# Side-chain substitutions in a nanobody against RutF

The target was the NADH-FMN oxidoreductase RutF, of the flavin reductase (DIM6/NTAB) family, from Actinomycetes.

Target sequence: MAIPPAEFTRAMARVPGPVTVVTTIDAAGQRWGFTASSFSSLSLSPPLVLICLDKAASTYEAFATTDRFMINVLRREQSAIALRFARSGVDRFADGDVVPLERGLPGIPEALVRVACSLHQVLDGGDHSILIGRVEATHVGDGAPLIYCDRGFQRLSEDAPQPLQGVGSGSEGRSLALFRSRR

Starting nanobody, numbered sequentially along the chain: QWQLVESGGGLVQAGGSLRLSCTASGFTVSTYSFGWYRQTAGNEREWVAAISEDGGANYADSVKGRFTISRDNAKNTVYLQMNSLKPEDTAVYYCAAKTKEGSGGNHGYDYWGQGTPVTVSS

A model of the two together, with the target as the first chain:
């Protein structure tokens, strides 16, 4: 059964995702970057993450052929950076707020999390590729994440997180109550 | 109002060629990325090719080497040149345009044409 494109995109718009800026530098020293909300952890051993890479994007070739990249998970105050890295036809790096950080990769000093990766694999996924990175270094900063949901930037509630209760078991990698962190 | 209109479809024998056109009105093609998709009855739309605003092109494996996507910004038009056509290429072909805001929500094209049918006879 064929799902209409509008039905697919309407459903996916309701799914919240972290807002990230993915950055790299090529052999010529040119910096590249794009905004994405498809970031996910993939594996603990080896330590892998993924991001989806749009085959229609002007950044596609740079990221499909790079040997390393940074995923910059943004704080809720960083929506302007997210918008800048989503625009075509501008110098995304003109503001000076992306500098060499872990492993010499272009990075955002104030990001909530930086994940420095070497390229593990690029897999075909239709109109996107899956860019799989092996995690080489991380930085965890302070603050709250920037969220993309309902076709707009959102924030997590400032209410205290509710404790998980009464459930301790699960598959490997689960450690606490209902949910466990992945290793 | 803005719109995408496909043309150039039709009936062609296997091994033949067609050139599809996608003409935009109400916006300028030079600032958008474009994709071509195709659909047979009862199936999902299949991605065929994409071109960035800078002219970088990418193709599905099933069409690599036979199809070429291009843009002519002066004519506000995107093309799909289809060579060495096979019966399996029979489908309705759709042009789609993507805004640069589209990285969230995974992420349809914002604008679609109505489609142009292509039939490849054996």
């Amino acid at each position: 059964m064929a799902i209409p494109p509008a039905e697919f995109t309407r459903a996916m718009a309701r799914v919240p995702g972290p807002v990230t800026v993915v950055t790299t530098i090529d052999a010529a020293g040119q910096r590249w970057g794009f905004t994405a909300s498809s970031f996910s952890s993939l594996s603990l051993s080896p330590p892998l993450v993924l991001i989806c890479l749009d085959k229609a994007a002007s950044t596609y070739e740079a990221f499909a052929t790079t040997d390393r990249f940074m995923i910059n998970v943004l704080r809720r105050e960083q929506s302007a950076i997210a918008l800048r890295f989503a625009r075509s036809g501008v110098d995304r790096f003109a503001d000076g707020d992306v500098v060499p950080l872990e492993r010499g990769l272009p990075g955002i000093p104030e990001a909530l999390v930086r994940v420095a990766c070497s390229l593990h694999q690029v897999l075909d996924g239709g109109d996107h590729s899956i860019l799989i990175g092996r995690v080489e270094a991380t930085h965890v900063g302070d603050g709250a994440p920037l969220i993309y949901c309902d076709r707009g930037f959102q924030r997590l509630s400032e209410d205290a997180p509710q404790p998980l209760q009464g459930v301790g078991s699960g598959s490997e990698g689960r450690s606490l109550a209902l949910f466990r962190s992945r290793r | 109002q803005w719109q995408l209109v496909e043309s150039g479809g039709g009936l062609v024998q296997a091994g033949g060629s067609l050139r599809l056109s996608c003409t935009a009105s109400g916006f300028t093609v030079s600032t958008y990325s474009f994709g071509w998709y195709r659909q047979t009855a009862g199936n999902e739309r299949e991605w065929v090719a994409a071109i960035s605003e800078d002219g970088g092109a990418n193709y599905a494996d099933s069409v690599k080497g036979r199809f070429t996507i291009s843009r002519d910004n002066a004519k506000n038009t995107v093309y799909l040149q289809m060579n060495s056509l096979k019966p399996e290429d029979t489908a309705v072909y759709y042009c789609a345009a993507k805004t640069k805001e589209g990285s969230g929500g995974n992420h349809g094209y914002d604008y679609w044409g109505q489609g142009t049918p292509v039939t490849v006879s054996s």

All structures and changes in binding were computed, not measured.

## 1. H107Y

H107, in the nanobody's CDR3, grazed target T9 and H128. With tyrosine in its place, the nanobody was predicted to bind much as before. Y107 rested against target M12, apparently to little benefit, and the starting design remained the parent.

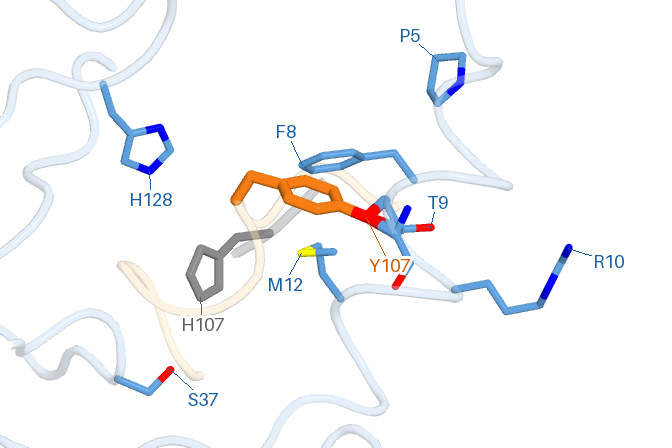
H107Y, with the old side chain in gray, the new one in orange, and target residues including T9, M12 and H128 in blue. Here and below, any dashes link polar atoms that lie close in one sampled model; the text goes by what most predictions agree on, which may be fewer bonds.

## 2. S52G

S52 in CDR2 lay against target S58. According to the prediction, the S52G mutant bound far worse than the parent. It could not be placed reliably on the target. Glycine may have both removed a useful contact and loosened the loop.

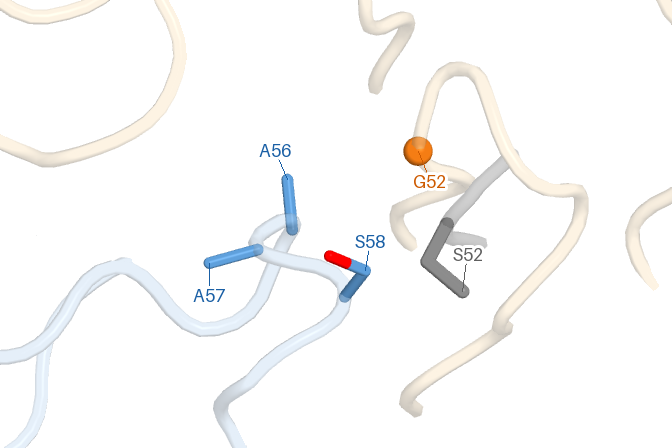
S52G beside target A56, A57 and S58.

## 3. I51Y

I51 in CDR2 made only glancing contact with target A56. In the I51Y mutant, predicted recognition of the target was far poorer. No dependable model of the complex emerged, so contacts offered no explanation, although the larger ring may have disturbed the nanobody's own packing.

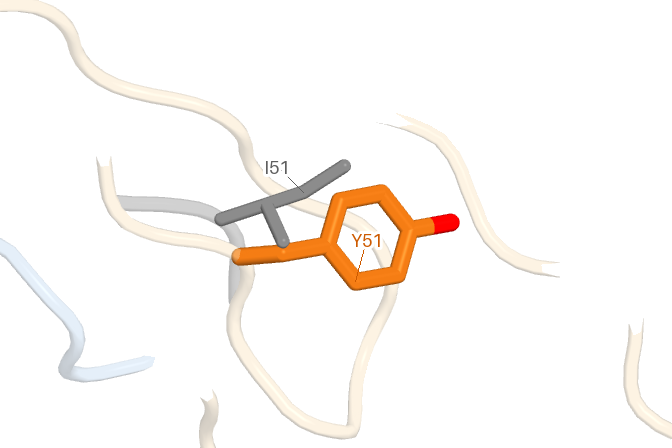
I51Y, with no target residue near enough to be drawn.

## 4. K100A

K100 in CDR3 lay against target R87 and S88. Following its substitution by alanine, predicted binding was enhanced. A100 touched only R87, while nanobody D54 settled against target S58. Removing a long, positive side chain beside an arginine plausibly relieved crowding or repulsion. This mutant became the parent.

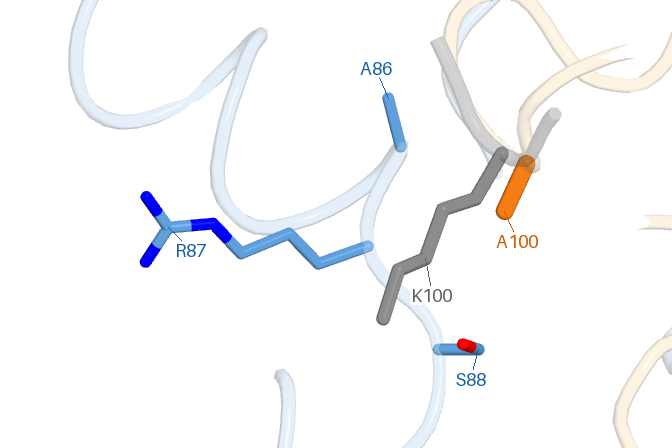
K100A beside target A86, R87 and S88.

## 5. G104I

G104 in CDR3 formed a hydrogen bond to target S38 through its backbone. Isoleucine was evaluated here, and the predicted effect on binding was favorable.

I104 nestled against target T35, A86, Y148 and F153, and its backbone now bonded to target S37. Nanobody S103 gained a hydrogen bond to target D54 and nanobody N106 met target C52, although nanobody S33 lost its bond to the target A56 backbone. The branched side chain probably filled a largely hydrophobic site that glycine had left empty. G104I was carried forward with K100A.

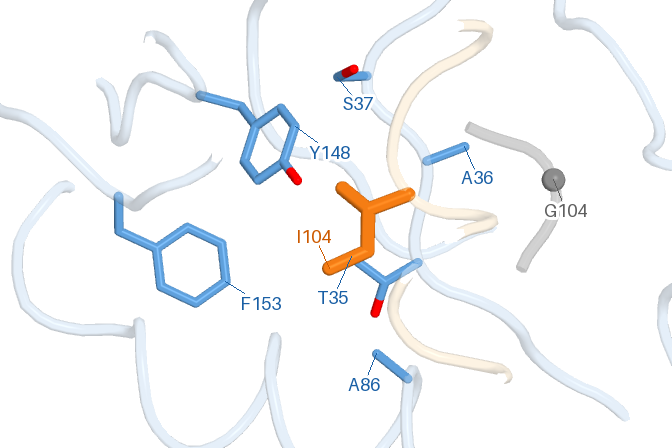
G104I among target T35, S37, A86, Y148 and F153, with the old binder laid onto the new pose.

## 6. K98S

K98 in CDR3 formed a salt bridge with target D54. Set against the parent, the K98S mutant was predicted to be a far weaker binder. S98 had no lasting target contact, presumably being too short and lacking the complementary charge. Nanobody S103 also lost its bond to target D54, and nanobody N106 left target C52. Lysine was retained.

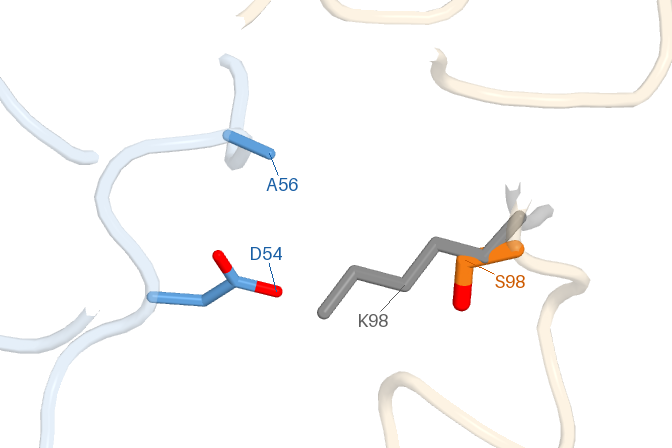
K98S beside target D54 and A56.

## 7. A50H

A50 in CDR2 sat against target A56. Given histidine here, the nanobody was expected to bind far less readily. H50 still touched A56, now joined by nanobody W47 and N58. However, framework Y37 and W47 lost their packing against target D127, and framework E44 left target A2. The ring probably needed more room than was available and shifted the nanobody.

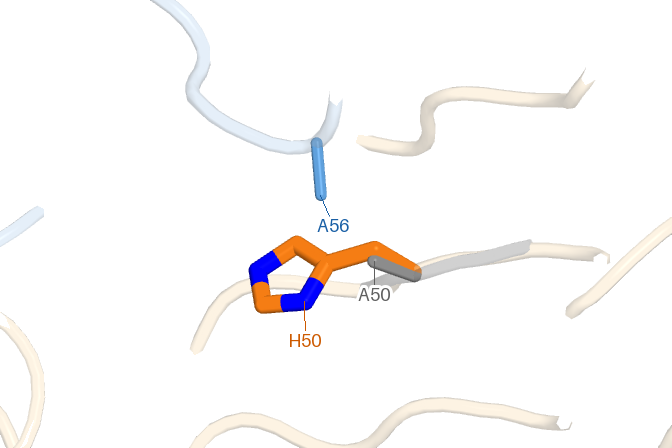
A50H beside target A56, with the old binder laid onto the new pose.

## 8. S52I

Nanobody S52, the neighbor of target S58, was next replaced by isoleucine. The prediction had this mutant binding far worse than the parent. I52 reached target S58 and S88, and new contacts formed elsewhere, but nanobody Y37, S103 and N106 lost interactions with target D127, D54 and C52, respectively. Together with S52G, this suggested a position suited to a small, polar side chain.

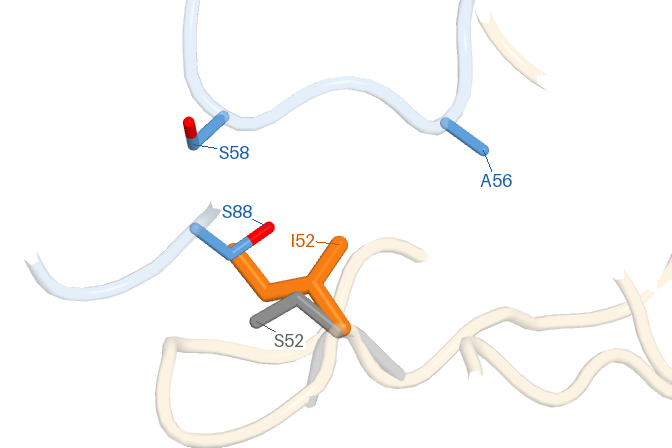
S52I near target A56, S58 and S88, with the old binder laid onto the new pose.

## 9. V29I

V29 in CDR1 had no persistent contact with the target. In the V29I mutant, predicted recognition was better. I29 likewise stayed off the target, while nanobody A100 regained its packing against target R87. The contacts did not readily explain the gain, which may have come indirectly from packing within the nanobody. V29I was added to the parent.

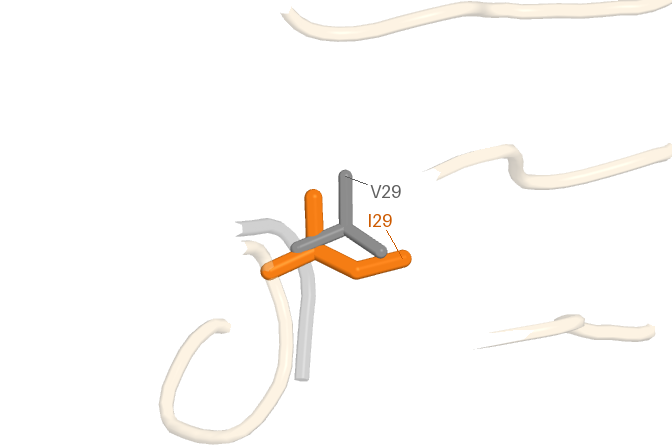
V29I, with no target residue within drawing range.

## 10. D54E

The nanobody's own D54, in CDR2, brushed target S58. Following D54E, computed binding was essentially unaltered. The longer glutamate lay against S58, while nanobody N106 lost its packing with target H128. These changes were apparently minor or offsetting, and the parent was kept.

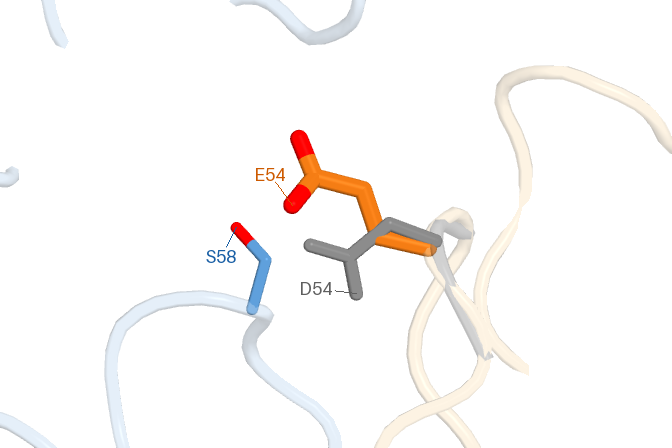
Nanobody D54E beside target S58.

## 11. N106V

N106 in CDR3 touched target H128 and formed a hydrogen bond with it. Valine was evaluated in its place, and the prediction was neutral. V106 held no consistent target contact, while nanobody A100 gained one with target A86. The asparagine's hydrogen bond therefore seemed dispensable. The substitution was not carried forward.

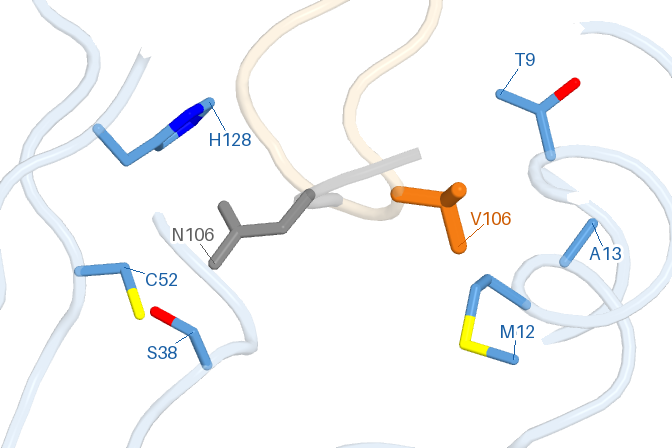
N106V near target M12, S38, C52 and H128.

## 12. E53G

E53 in CDR2 lay against target S88 and shared a hydrogen bond with it. Compared with the parent, E53G was a weaker binder in the prediction. Glycine lost these interactions. Nanobody S103 also parted from target D54, and nanobody H107 from target M12, although nanobody S33 recovered its bond to the target A56 backbone. The glutamate probably helped to steady the wider interface.

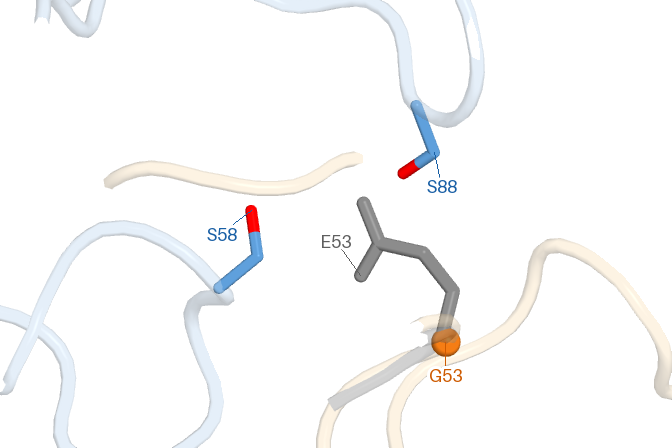
E53G beside target S58 and S88.

## 13. A100F

A100 in CDR3 rested on target R87. Carrying phenylalanine instead, the nanobody was predicted to bind far less readily. F100 met target L83 and A86, and the nanobody G105 backbone bonded to target S37. However, nanobody E101 lost its backbone hydrogen bond with target A86, and nanobody S103 left target D54. Since alanine outperformed both lysine and phenylalanine, a small residue probably let this loop seat properly.

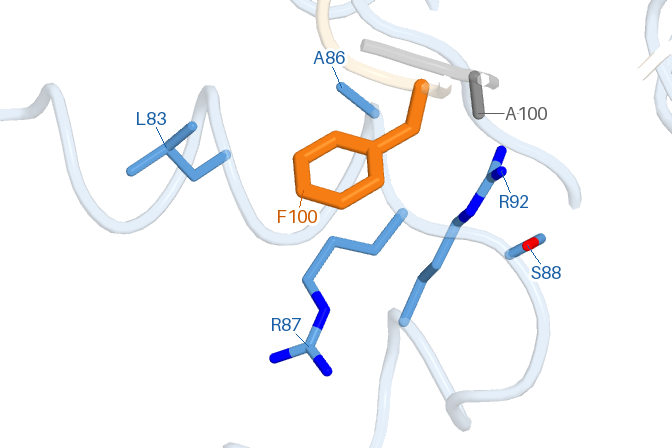
A100F near target L83, A86, R87 and S88.

## 14. G105Y

G105 in CDR3 lightly touched target S37 and Y148. According to the prediction, the G105Y mutant bound about as well as the parent. Y105 lay against target M12, A13, Y148 and R151 and formed hydrogen bonds to the backbone of target T9 and A13, while nanobody H107 exchanged target A13 for F8. The cost of accommodating the ring may have offset the added contacts. Glycine was retained.

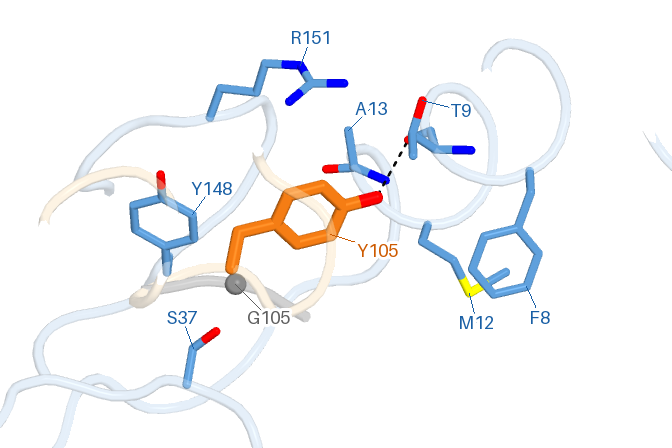
G105Y among target T9, M12, A13, Y148 and R151.

## 15. S103I

S103 in CDR3 sat against target D54 and formed a hydrogen bond with it. Following S103I, predicted binding was reduced. I103 only skimmed target T35 and A86. Despite new contacts elsewhere, nanobody A100, E101 and N106 lost interactions with target R87, A86 and H128, respectively. A small hydroxyl-bearing residue probably suited the target's carboxylate better than a bulky hydrocarbon.

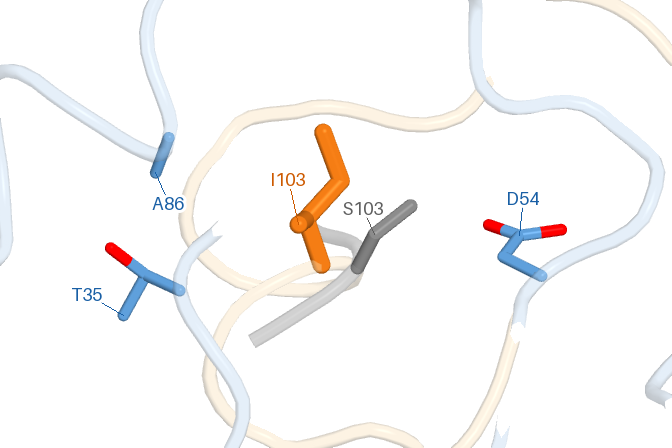
S103I near target T35, D54 and A86.

## 16. N106L

Nanobody N106, the hydrogen-bonding partner of target H128, was replaced by leucine. The computed effect on binding was neutral. L106 settled against target F8 and M12, while nanobody H107 lost its packing with M12, so one contact may simply have replaced another. As with valine, the position appeared tolerant, and the parent was unchanged.

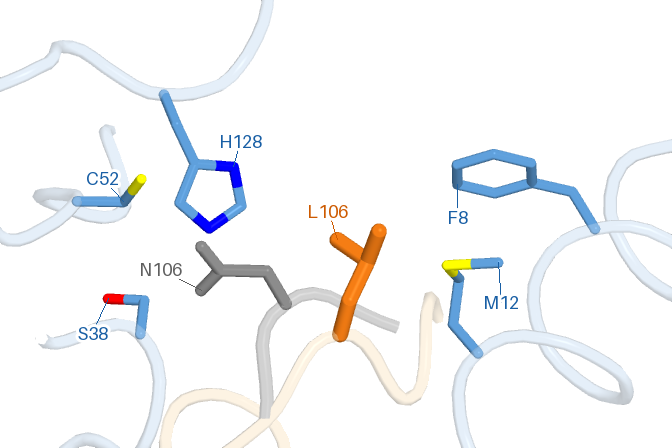
N106L near target F8, M12 and H128.

## 17. D54L

Nanobody D54, in marginal contact with target S58, was changed to leucine. Set against the parent, this mutant was predicted to be a roughly equivalent binder and was not adopted. L54 lay against S58, and nanobody N106 lost its packing with target H128, just as in D54E. Charge therefore seemed unimportant at this position.

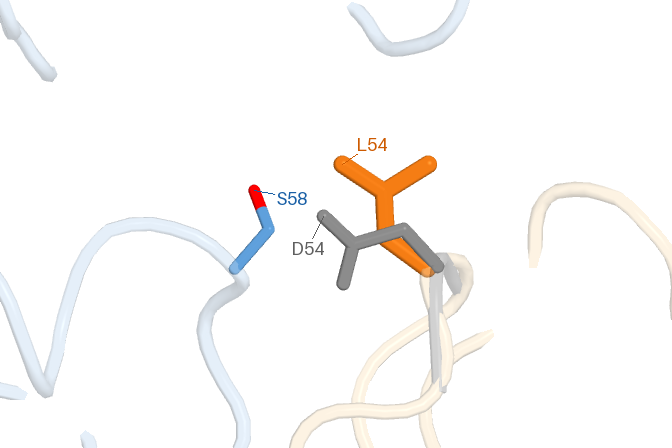
Nanobody D54L beside target S58.

## The resulting design and the target's preferences

The best design was V29I/K100A/G104I. It had a confidently modeled interface and was predicted to bind far better than the starting nanobody.

Final sequence: QWQLVESGGGLVQAGGSLRLSCTASGFTISTYSFGWYRQTAGNEREWVAAISEDGGANYADSVKGRFTISRDNAKNTVYLQMNSLKPEDTAVYYCAAKTAEGSIGNHGYDYWGQGTPVTVSS

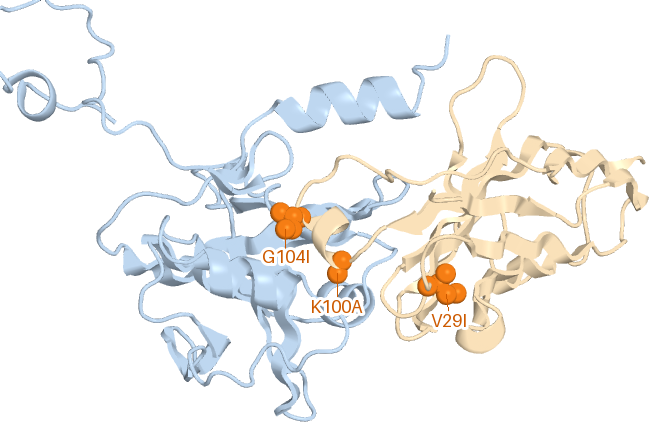
The final complex, with the target in pale blue, the nanobody in pale orange, and the side chains introduced by V29I/K100A/G104I as orange spheres.

The predictions favored a CDR3 that combined hydrophobic packing with polar anchoring. Isoleucine at 104 suited the site lined by target T35, A86, Y148 and F153, while a positive charge at 98 and a small hydroxyl-bearing residue at 103 engaged target D54. Loss of the S103 hydrogen bond recurred among the poorer mutants, even when the substitution lay elsewhere. Nanobody position 100 did best with alanine beside target R87.

In CDR2, the predictions favored a small residue at 50 against target A56, isoleucine at 51, serine at 52 against target S58, and a hydrogen-bonding glutamate at 53 for target S88. In CDR1, isoleucine was preferred to valine at 29, probably for indirect reasons. Framework Y37, E44, R45 and W47 also contacted the target but were never varied.

The changes to avoid, by the same predictions, were added bulk at nanobody positions 50, 51, 52, 100 and 103, and truncation at 52, 53 and 98. Positions 54, 105, 106 and 107 tolerated the substitutions tried without benefiting from them, so additional contacts alone did not ensure better predicted binding.